# Reviewing a nanobody against an Azospirillum toxin

The target is a toxin from Azospirillum, possibly a single domain of the full protein. The binder is a 120-residue nanobody (VHH).

Target sequence: MHCWDDAKNEANRAKHGIDFAAAVLVFEALTVEFEVADSLARYGEVRLNAFGTIADRLFLCVYTPRCGWRHIISLRRASKKEVQLYG

Starting nanobody: QVQLQESGGGLVQAGGSLRLSCAASGSISSFFAIDWDRQAPGKQRELVATILSNGFTYYADSVKGRFTISRDNAKNTVYLQMNSLKPEDTAVYYCNAARFDEDDQIVSYWGQGTQVTVSS

Backbone model:
């Protein structure tokens, strides 16, 4: 199960052309996942970087785990550097 | 280029049903996500429902259990079945779809919208 703030989803759609519901596709084709460095200290919550593919293109989904859910924070195409490192 | 055309809107009594259609001018199998959004006067546009390329569906809490998104790839059409309609469902409903272009960029296509009015 995934959840998000509607305002953040609309901002992500405007900025990146993809809505958070598509994060399901990233997790279905997950490549690697790891914690955002110092996320608890920086944001007051643990955040995770999830890299996975949509139609063979690498994406990054940043989320915070909740009880049984993923709270989606951002979803975007991976950068060229990220593709080299994690693709 | 793909064009999206919504239809099926209109005036309906509360508790009634409508089915919206979004007809695409090309194959819908190339889109990784197809959405219905709505916008009421003076309000922000909100995501109502999504159908993904793998068949997963998402619904906003306000419509869950009442609305169903589906698609017919042979007809290049996406549907929104709206049951148990409430006055707060009154809005212009838009379909939009996202895919990758030849330059590997995400491209979104939007329809022009169809008005749904639910009277009490």
């Amino acid at each position: 199960m995934h959840c998000w703030d509607d305002a953040k989803n609309e901002a992500n759609r405007a900025k990146h052309g993809i809505d958070f519901a598509a994060a399901v596709l990233v997790f279905e084709a997950l490549t690697v996942e790891f914690e955002v460095a110092d996320s608890l200290a920086r944001y007051g919550e643990v955040r995770l970087n999830a890299f996975g593919t949509i139609a063979d293109r690498l994406f990054l989904c940043v989320y915070t785990p909740r009880c049984g859910w993923r709270h989606i924070i951002s979803l975007r195409r991976a950068s060229k550097k990220e593709v080299q490192l994690y693709g | 280029q793909v064009q999206l055309q919504e239809s099926g809107g209109g005036l309906v009594q509360a508790g009634g049903s409508l089915r919206l259609s979004c007809a695409a001018s090309g194959s819908i199998s190339s889109f990784f996500a197809i959405d219905w959004d709505r916008q009421a006067p003076g309000k922000q546009r909100e995501l109502v429902a999504t159908i993904l390329s793998n068949g997963f569906t998402y619904y906003a809490d306000s419509v869950k259990g009442r609305f169903t998104i589906s698609r017919d790839n042979a007809k290049n059409t996406v549907y929104l079945q709206m049951n148990s309609l409430k006055p707060e469902d009154t809005a212009v409903y838009y379909c939009n779809a996202a895919r990758f272009d030849e330059d590997d960029q995400i491209v979104s296509y939007w329809g022009q919208g169809t008005q749904v009015t639910v009277s009490s």

Numbering runs sequentially along each chain and follows no antibody scheme. The target site includes a nonpolar helical patch (Ala21, Ala22, Val24, Leu25), with Trp4 and Glu28 nearby. It also takes in helical Arg13, the loop from Gly17 to Asp19, and a mostly strand-borne group of Ile54, Ala55, Arg57, Phe59 and Arg77.

All structures are predictions, and every effect on binding is computed from them, not measured. Each round makes one swap in the working design, the best nanobody up to that point.

## Round 1: L52M

Leu52, in the binder's CDR2, rests against target Ala21, Ala22 and Leu25. Methionine brings a large predicted loss, and the starting nanobody remains the working design.

The variant cannot be placed reliably on the target. Since methionine is also hydrophobic, the patch probably needs leucine's compact, branched shape as well as its nonpolar character.

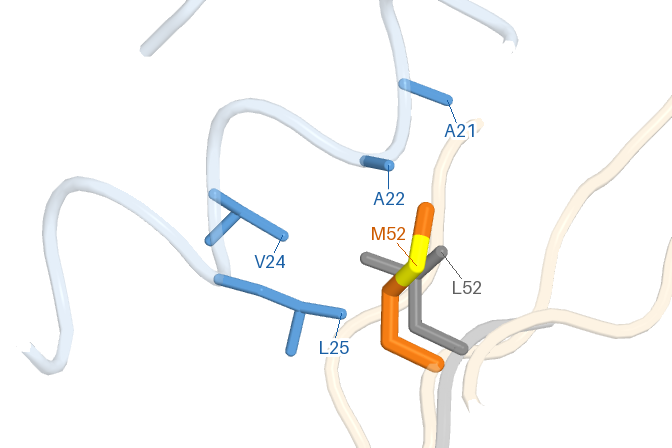
L52M beside target Ala21, Ala22, Val24 and Leu25, with the old side chain in gray, the new one in orange and target residues in blue. The close-ups each come from a single predicted structure, whose polar contacts are dashed; the text goes by what most predictions agree on, which may be fewer bonds.

## Round 2: D104F

The binder's CDR3 residue Asp104 forms salt bridges with target Arg57 and Arg77, and its backbone hydrogen-bonds to Arg77. Phenylalanine is predicted to impair binding and is set aside.

The ring lies against Arg57 and the backbone bond survives, but the salt bridges disappear. Binder Phe32 also loses target Leu25. Aromatic contact seems a poor substitute for a negative charge beside these arginines.

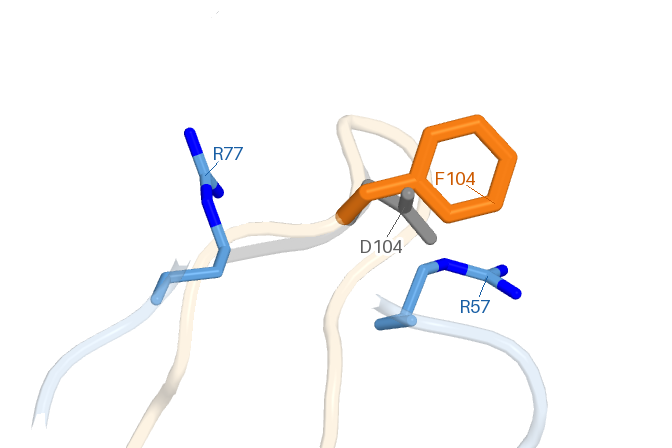
D104F with target Arg57 and Arg77.

## Round 3: F56P

Phe56 of the binder's CDR2 leans on target Val24. With proline, predicted affinity is lower, so phenylalanine stays.

Proline still meets Val24, and binder Trp110 gains contact with target Arg13, so the contacts do not explain the loss. Proline's smaller surface or constrained backbone may be responsible.

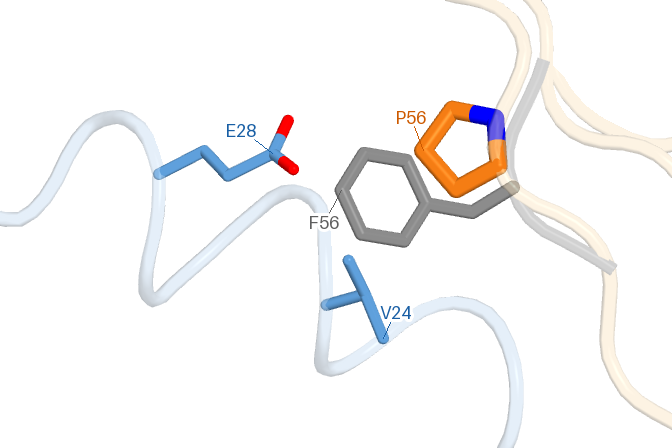
F56P near target Val24 and Glu28.

## Round 4: I106L

In CDR3, binder Ile106 sits against target Gly17, Ile18 and Phe59. Leucine is predicted to improve binding, and I106L enters the working design.

Leu106 only grazes those residues, along with target His16 and Arg77, while binder Phe100 loses target Ile54. Added contact therefore cannot account for the gain. Moving the side-chain branch away from the backbone may let CDR3 settle more comfortably.

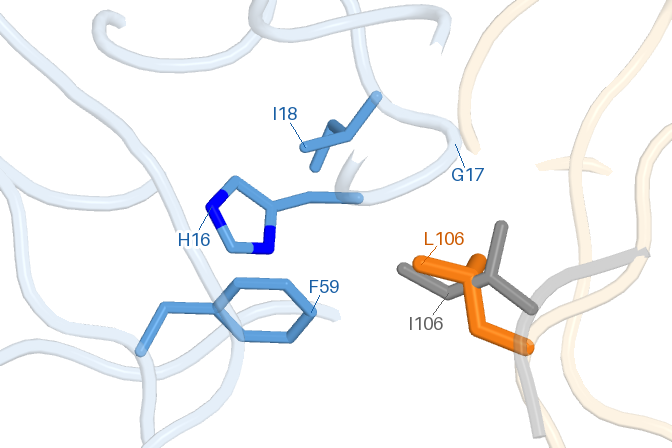
I106L among target His16, Gly17, Ile18 and Phe59.

## Round 5: L106Y

Binder Leu106 lightly brushes target His16, Gly17, Ile18, Phe59 and Arg77. Tyrosine is predicted to diminish binding sharply, and leucine is retained.

No trustworthy complex emerges. A space that accepts isoleucine and leucine may be too tight for a rigid ring with a polar tip.

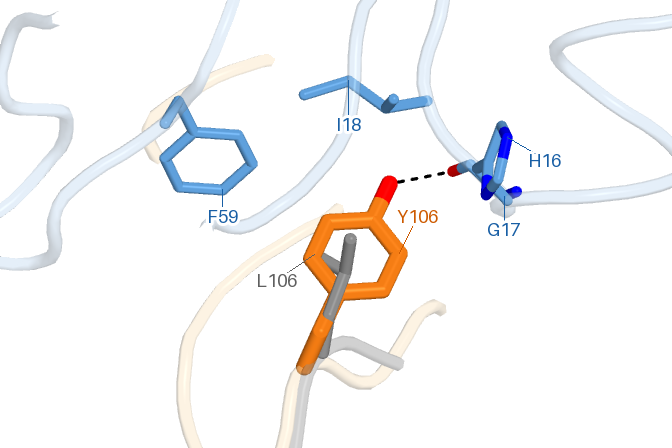
L106Y with target His16, Gly17, Ile18 and Phe59.

## Round 6: L52N

In the working design, binder Leu52 contacts target Ala22, Val24 and Leu25. Predicted affinity is far lower with asparagine, and the swap is dropped.

The binding arrangement becomes uncertain. Asparagine roughly resembles leucine in outline, but these nonpolar side chains offer its amide no hydrogen bonds. Together with round 1, this suggests that both shape and hydrophobicity matter.

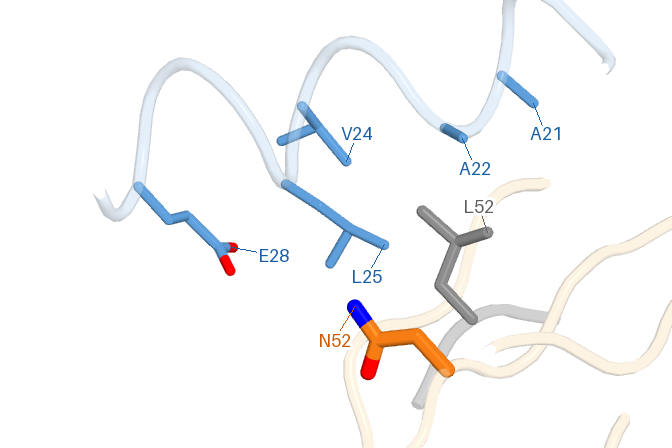
L52N facing target Ala21, Ala22, Val24, Leu25 and Glu28.

## Round 7: S53Y

Ser53 in the binder's CDR2 makes only glancing contact with target Leu25. Tyrosine gives a predicted loss, so serine stays.

The ring reaches target Ile54 and Ala55 and hydrogen-bonds to the Ala55 backbone, while binder Leu106 draws closer to target Gly17 and Ile18. However, binder Phe32 and Asn54 lose target Leu25, and binder Phe100 loses Ala55. The bulky newcomer appears to displace more useful packing than it adds.

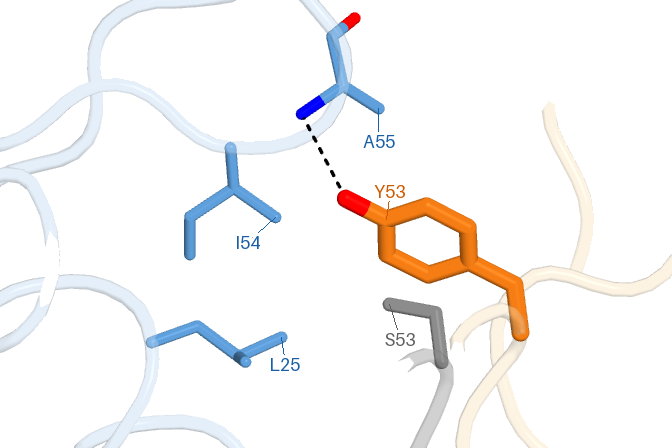
S53Y beside target Leu25, Ile54 and Ala55.

## Round 8: T50R

The binder's Thr50, in CDR2, nestles against target Ala21. Arginine is predicted to impair binding severely and is not kept.

The modelling finds no convincing placement for this variant. Although target Asp19 is a possible charge partner, a long, charged side chain probably cannot fit where the two surfaces approach so closely.

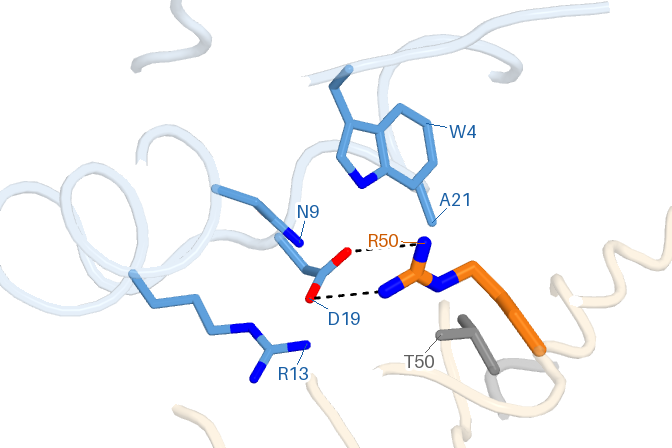
T50R with target Trp4, Asn9, Arg13, Asp19 and Ala21.

## Round 9: D104Y

Binder Asp104 still pairs with target Arg57 and Arg77, with a backbone hydrogen bond to the latter. Tyrosine produces a large predicted loss, leaving aspartate in place.

No dependable complex is available to inspect. As with phenylalanine, losing the negative charge is the likely cause, though it is unclear why tyrosine fares worse.

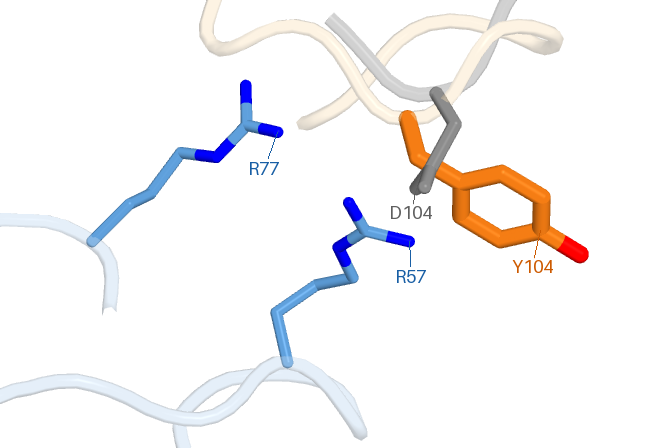
D104Y next to target Arg57 and Arg77.

## Round 10: F32M

Phe32, in the binder's CDR1, spans target Ile18, Leu25 and Ile54. Methionine is predicted to diminish binding, and the working design is unchanged.

Met32 keeps both isoleucines but misses Leu25. A broad ring seems better able than a slender chain to cover this whole hydrophobic cluster.

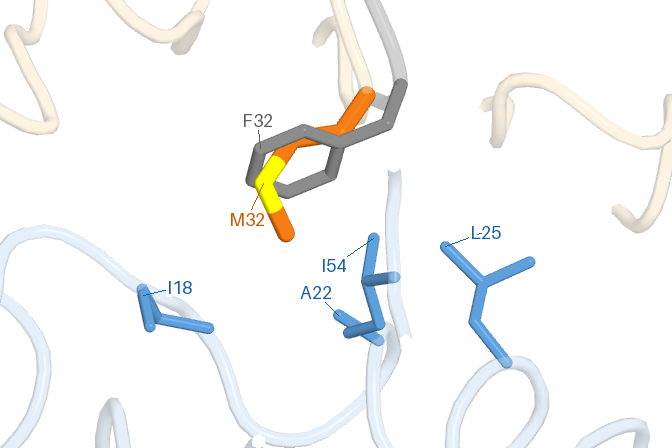
F32M among target Ile18, Ala22, Leu25 and Ile54.

## Round 11: F100L

The binder's CDR3 sets Phe100 against target Ala55, Arg57, Phe59 and Arg77. With leucine, predicted affinity is much lower, so phenylalanine remains.

Leu100 touches only Arg57. New contacts elsewhere fail to compensate: binder Arg45 forms a salt bridge with target Glu10, and binder Asp104 and Leu106 press against target Arg57 and Gly17, respectively. The ring probably matters for its reach and its flat face, which suits both aromatic and arginine neighbors.

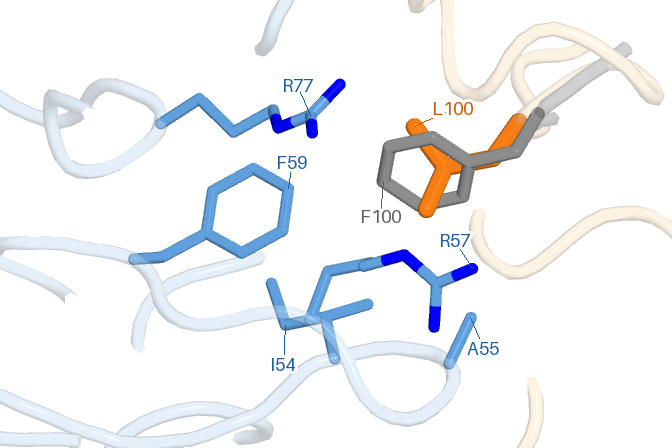
F100L with target Ile54, Ala55, Arg57, Phe59 and Arg77.

## Round 12: D104G

This swap strips the side chain from binder Asp104, the salt-bridge partner of target Arg57 and Arg77. The result is a large predicted loss, and aspartate is kept.

The variant has no well-defined position on the target. Glycine adds no bulk, so crowding cannot explain every loss here. Their common feature is the missing carboxylate, and glycine may also loosen the loop.

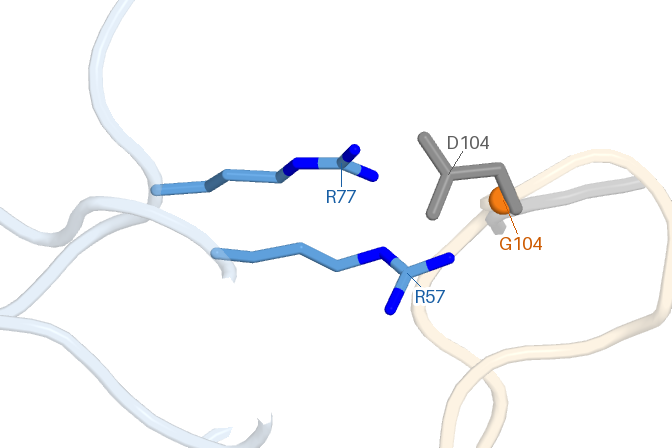
D104G beside target Arg57 and Arg77.

## Round 13: Y58K

Tyr58 of the binder's CDR2 lies against target Trp4 and Ala21. Lysine is predicted to impair binding and is discarded.

Lys58 keeps Trp4 but loses Ala21. Elsewhere, binder Asn54 gains packing with target Glu28, and binder Asp37 is no longer close to the similarly charged target Glu10. These changes apparently cannot make up for a ring wide enough to cover both Trp4 and Ala21.

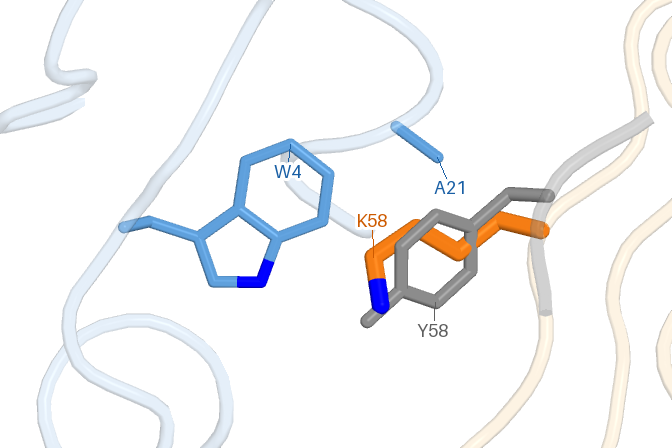
Y58K near target Trp4 and Ala21.

## Round 14: A33K

Ala33, in the binder's CDR1, has no consistent contact with the target. Lysine is predicted to boost binding, and A33K joins I106L in the working design.

Lys33 forms a salt bridge with target Asp19 and rests against target Ala22. The shifts at binder Asn54 and Asp37 seen in round 13 recur. The gain may come from a longer side chain reaching surface that alanine leaves unused, and this swap alone cannot show whether the charge matters.

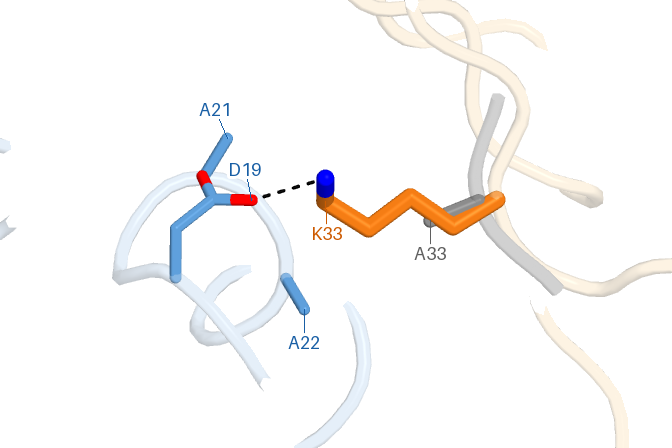
A33K with target Asp19, Ala21 and Ala22.

## Round 15: F56Y

Binder Phe56 continues to cover target Val24. Tyrosine leaves predicted affinity essentially level, so the working design keeps phenylalanine.

Tyr56 makes the same contact, and its hydroxyl finds no evident partner. Given the loss with proline, the position seems to favor an aromatic ring, with either one serving.

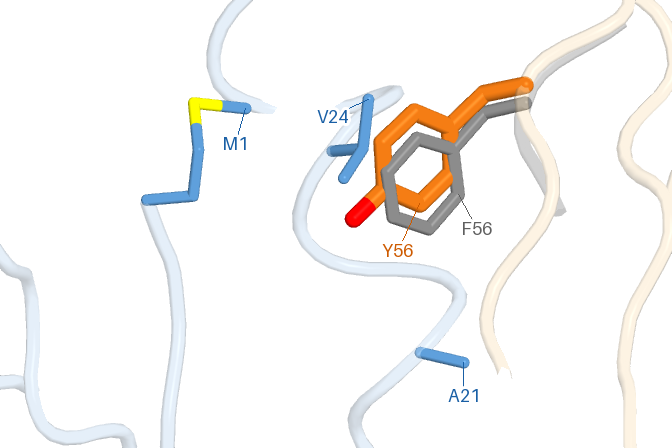
F56Y beside target Met1, Ala21 and Val24.

## Round 16: L52G

Binder Leu52 now sits against target Ala22 and Leu25. Glycine is predicted to diminish binding greatly and is not adopted.

Gly52 makes no lasting contact. Binder Phe56 picks up target Ala21 and Leu25, but binder Asn54 loses its packing with target Glu28, and binder Asp37 is again near target Glu10. The neighboring ring apparently cannot replace leucine's fit on the helix.

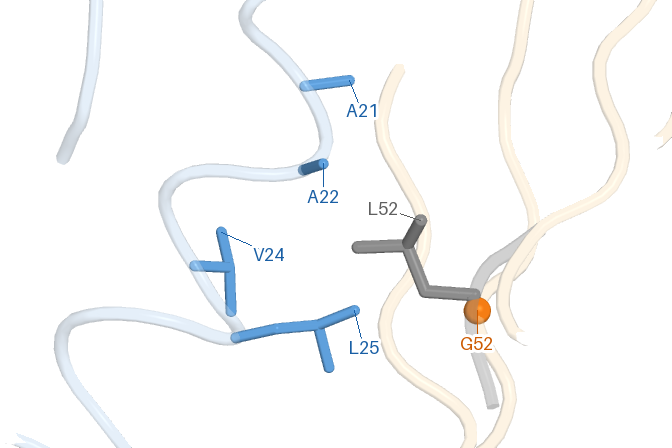
L52G facing target Ala21, Ala22, Val24 and Leu25.

## Round 17: A98K

Ala98 of the binder's CDR3 does not regularly meet the target. Lysine yields neither a clear predicted gain nor a loss, and alanine stays.

Lys98 skims target Gly17 and Ile18. Meanwhile, target Arg13 loses its salt bridge with binder Asp35 and its contact with binder Trp110. Either the changes offset one another, or these particular contacts contribute little.

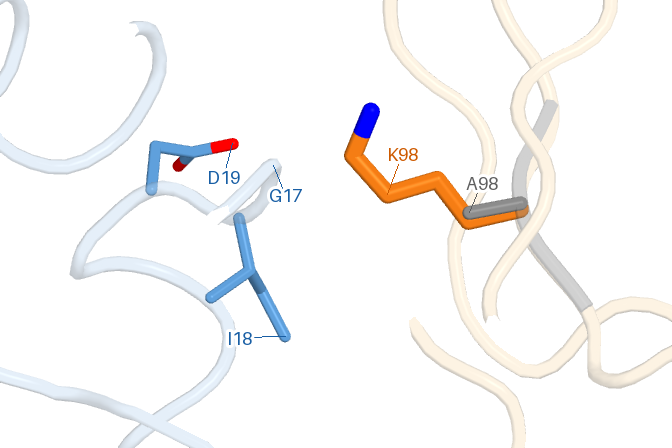
A98K near target Gly17, Ile18 and Asp19.

## Round 18: K33E

Binder Lys33 pairs with target Asp19 and touches target Ala22. Glutamate reverses the charge, and predicted affinity is about the same. Lysine stays in the working design.

Despite their shared negative charge, Glu33 lies against Asp19 and hydrogen-bonds to its backbone. Binder Thr50 trades target Ala21 for a hydrogen bond to Asp19, and binder Leu47 replaces Trp110 against target Arg13. The salt bridge thus looks dispensable: a long polar side chain of either charge seems able to engage this loop.

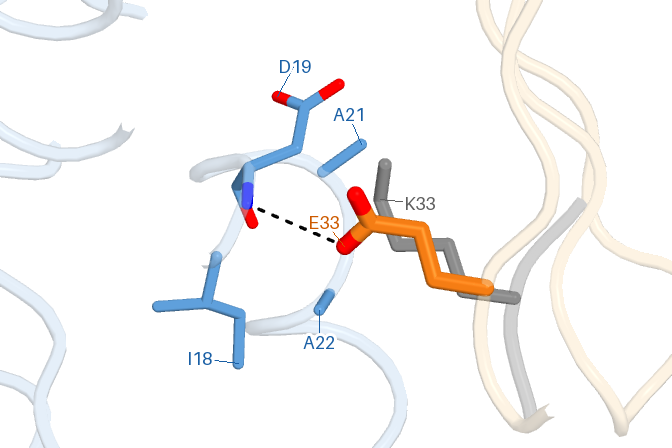
K33E with target Ile18, Asp19, Ala21 and Ala22.

## Round 19: S108T

Ser108, in the binder's CDR3, is in faint contact with target Gly17. Threonine makes no appreciable difference to predicted binding, and serine is retained.

Thr108 touches Gly17 just as lightly. At this edge of the interface, an extra methyl group probably has little to engage.

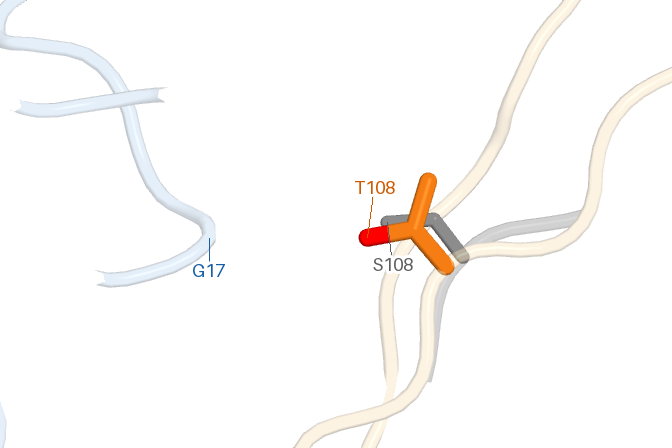
S108T next to target Gly17.

## The resulting design

The best design overall carries A33K/I106L. Its predicted binding is far better than that of the starting nanobody, and its interface is modelled with confidence.

Final nanobody: QVQLQESGGGLVQAGGSLRLSCAASGSISSFFKIDWDRQAPGKQRELVATILSNGFTYYADSVKGRFTISRDNAKNTVYLQMNSLKPEDTAVYYCNAARFDEDDQLVSYWGQGTQVTVSS

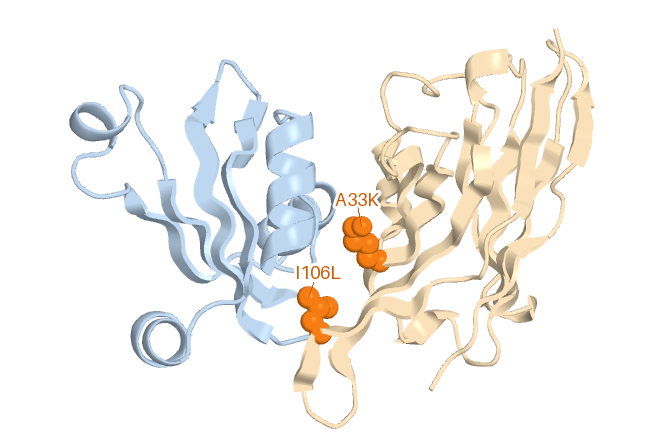
The whole final complex, with the target in pale blue, the binder in pale orange and the side chains changed by A33K/I106L as orange spheres.

## What the target wants from a binder

The predictions favor closely fitted hydrophobic cover for the target's helical patch. Binder Leu52 is central, since a more flexible, a polar and an absent side chain each bring a large predicted loss. Around it, they favor aromatic rings at binder position 32 for target Ile18, Leu25 and Ile54, at 56 for Val24, and at 58 for Trp4 and Ala21.

On the target's strands, the predictions favor binder Phe100 against Arg57, Phe59 and Arg77, with binder Asp104 supplying a negative charge to the arginines. Leucine is the preferred residue of those tried at binder position 106. Position 33 benefits from a long polar side chain that reaches target Asp19, whether lysine or glutamate. Binder Asp35 and Asp37 pair with target Arg13 in the final model, but neither is tested by a swap.

The predictions argue against added bulk at binder positions 50, 53 and 106, against replacing the contacting rings with nonaromatic side chains, and against removing the charge at 104. They favor preserving this existing fit over adding contacts that disturb it.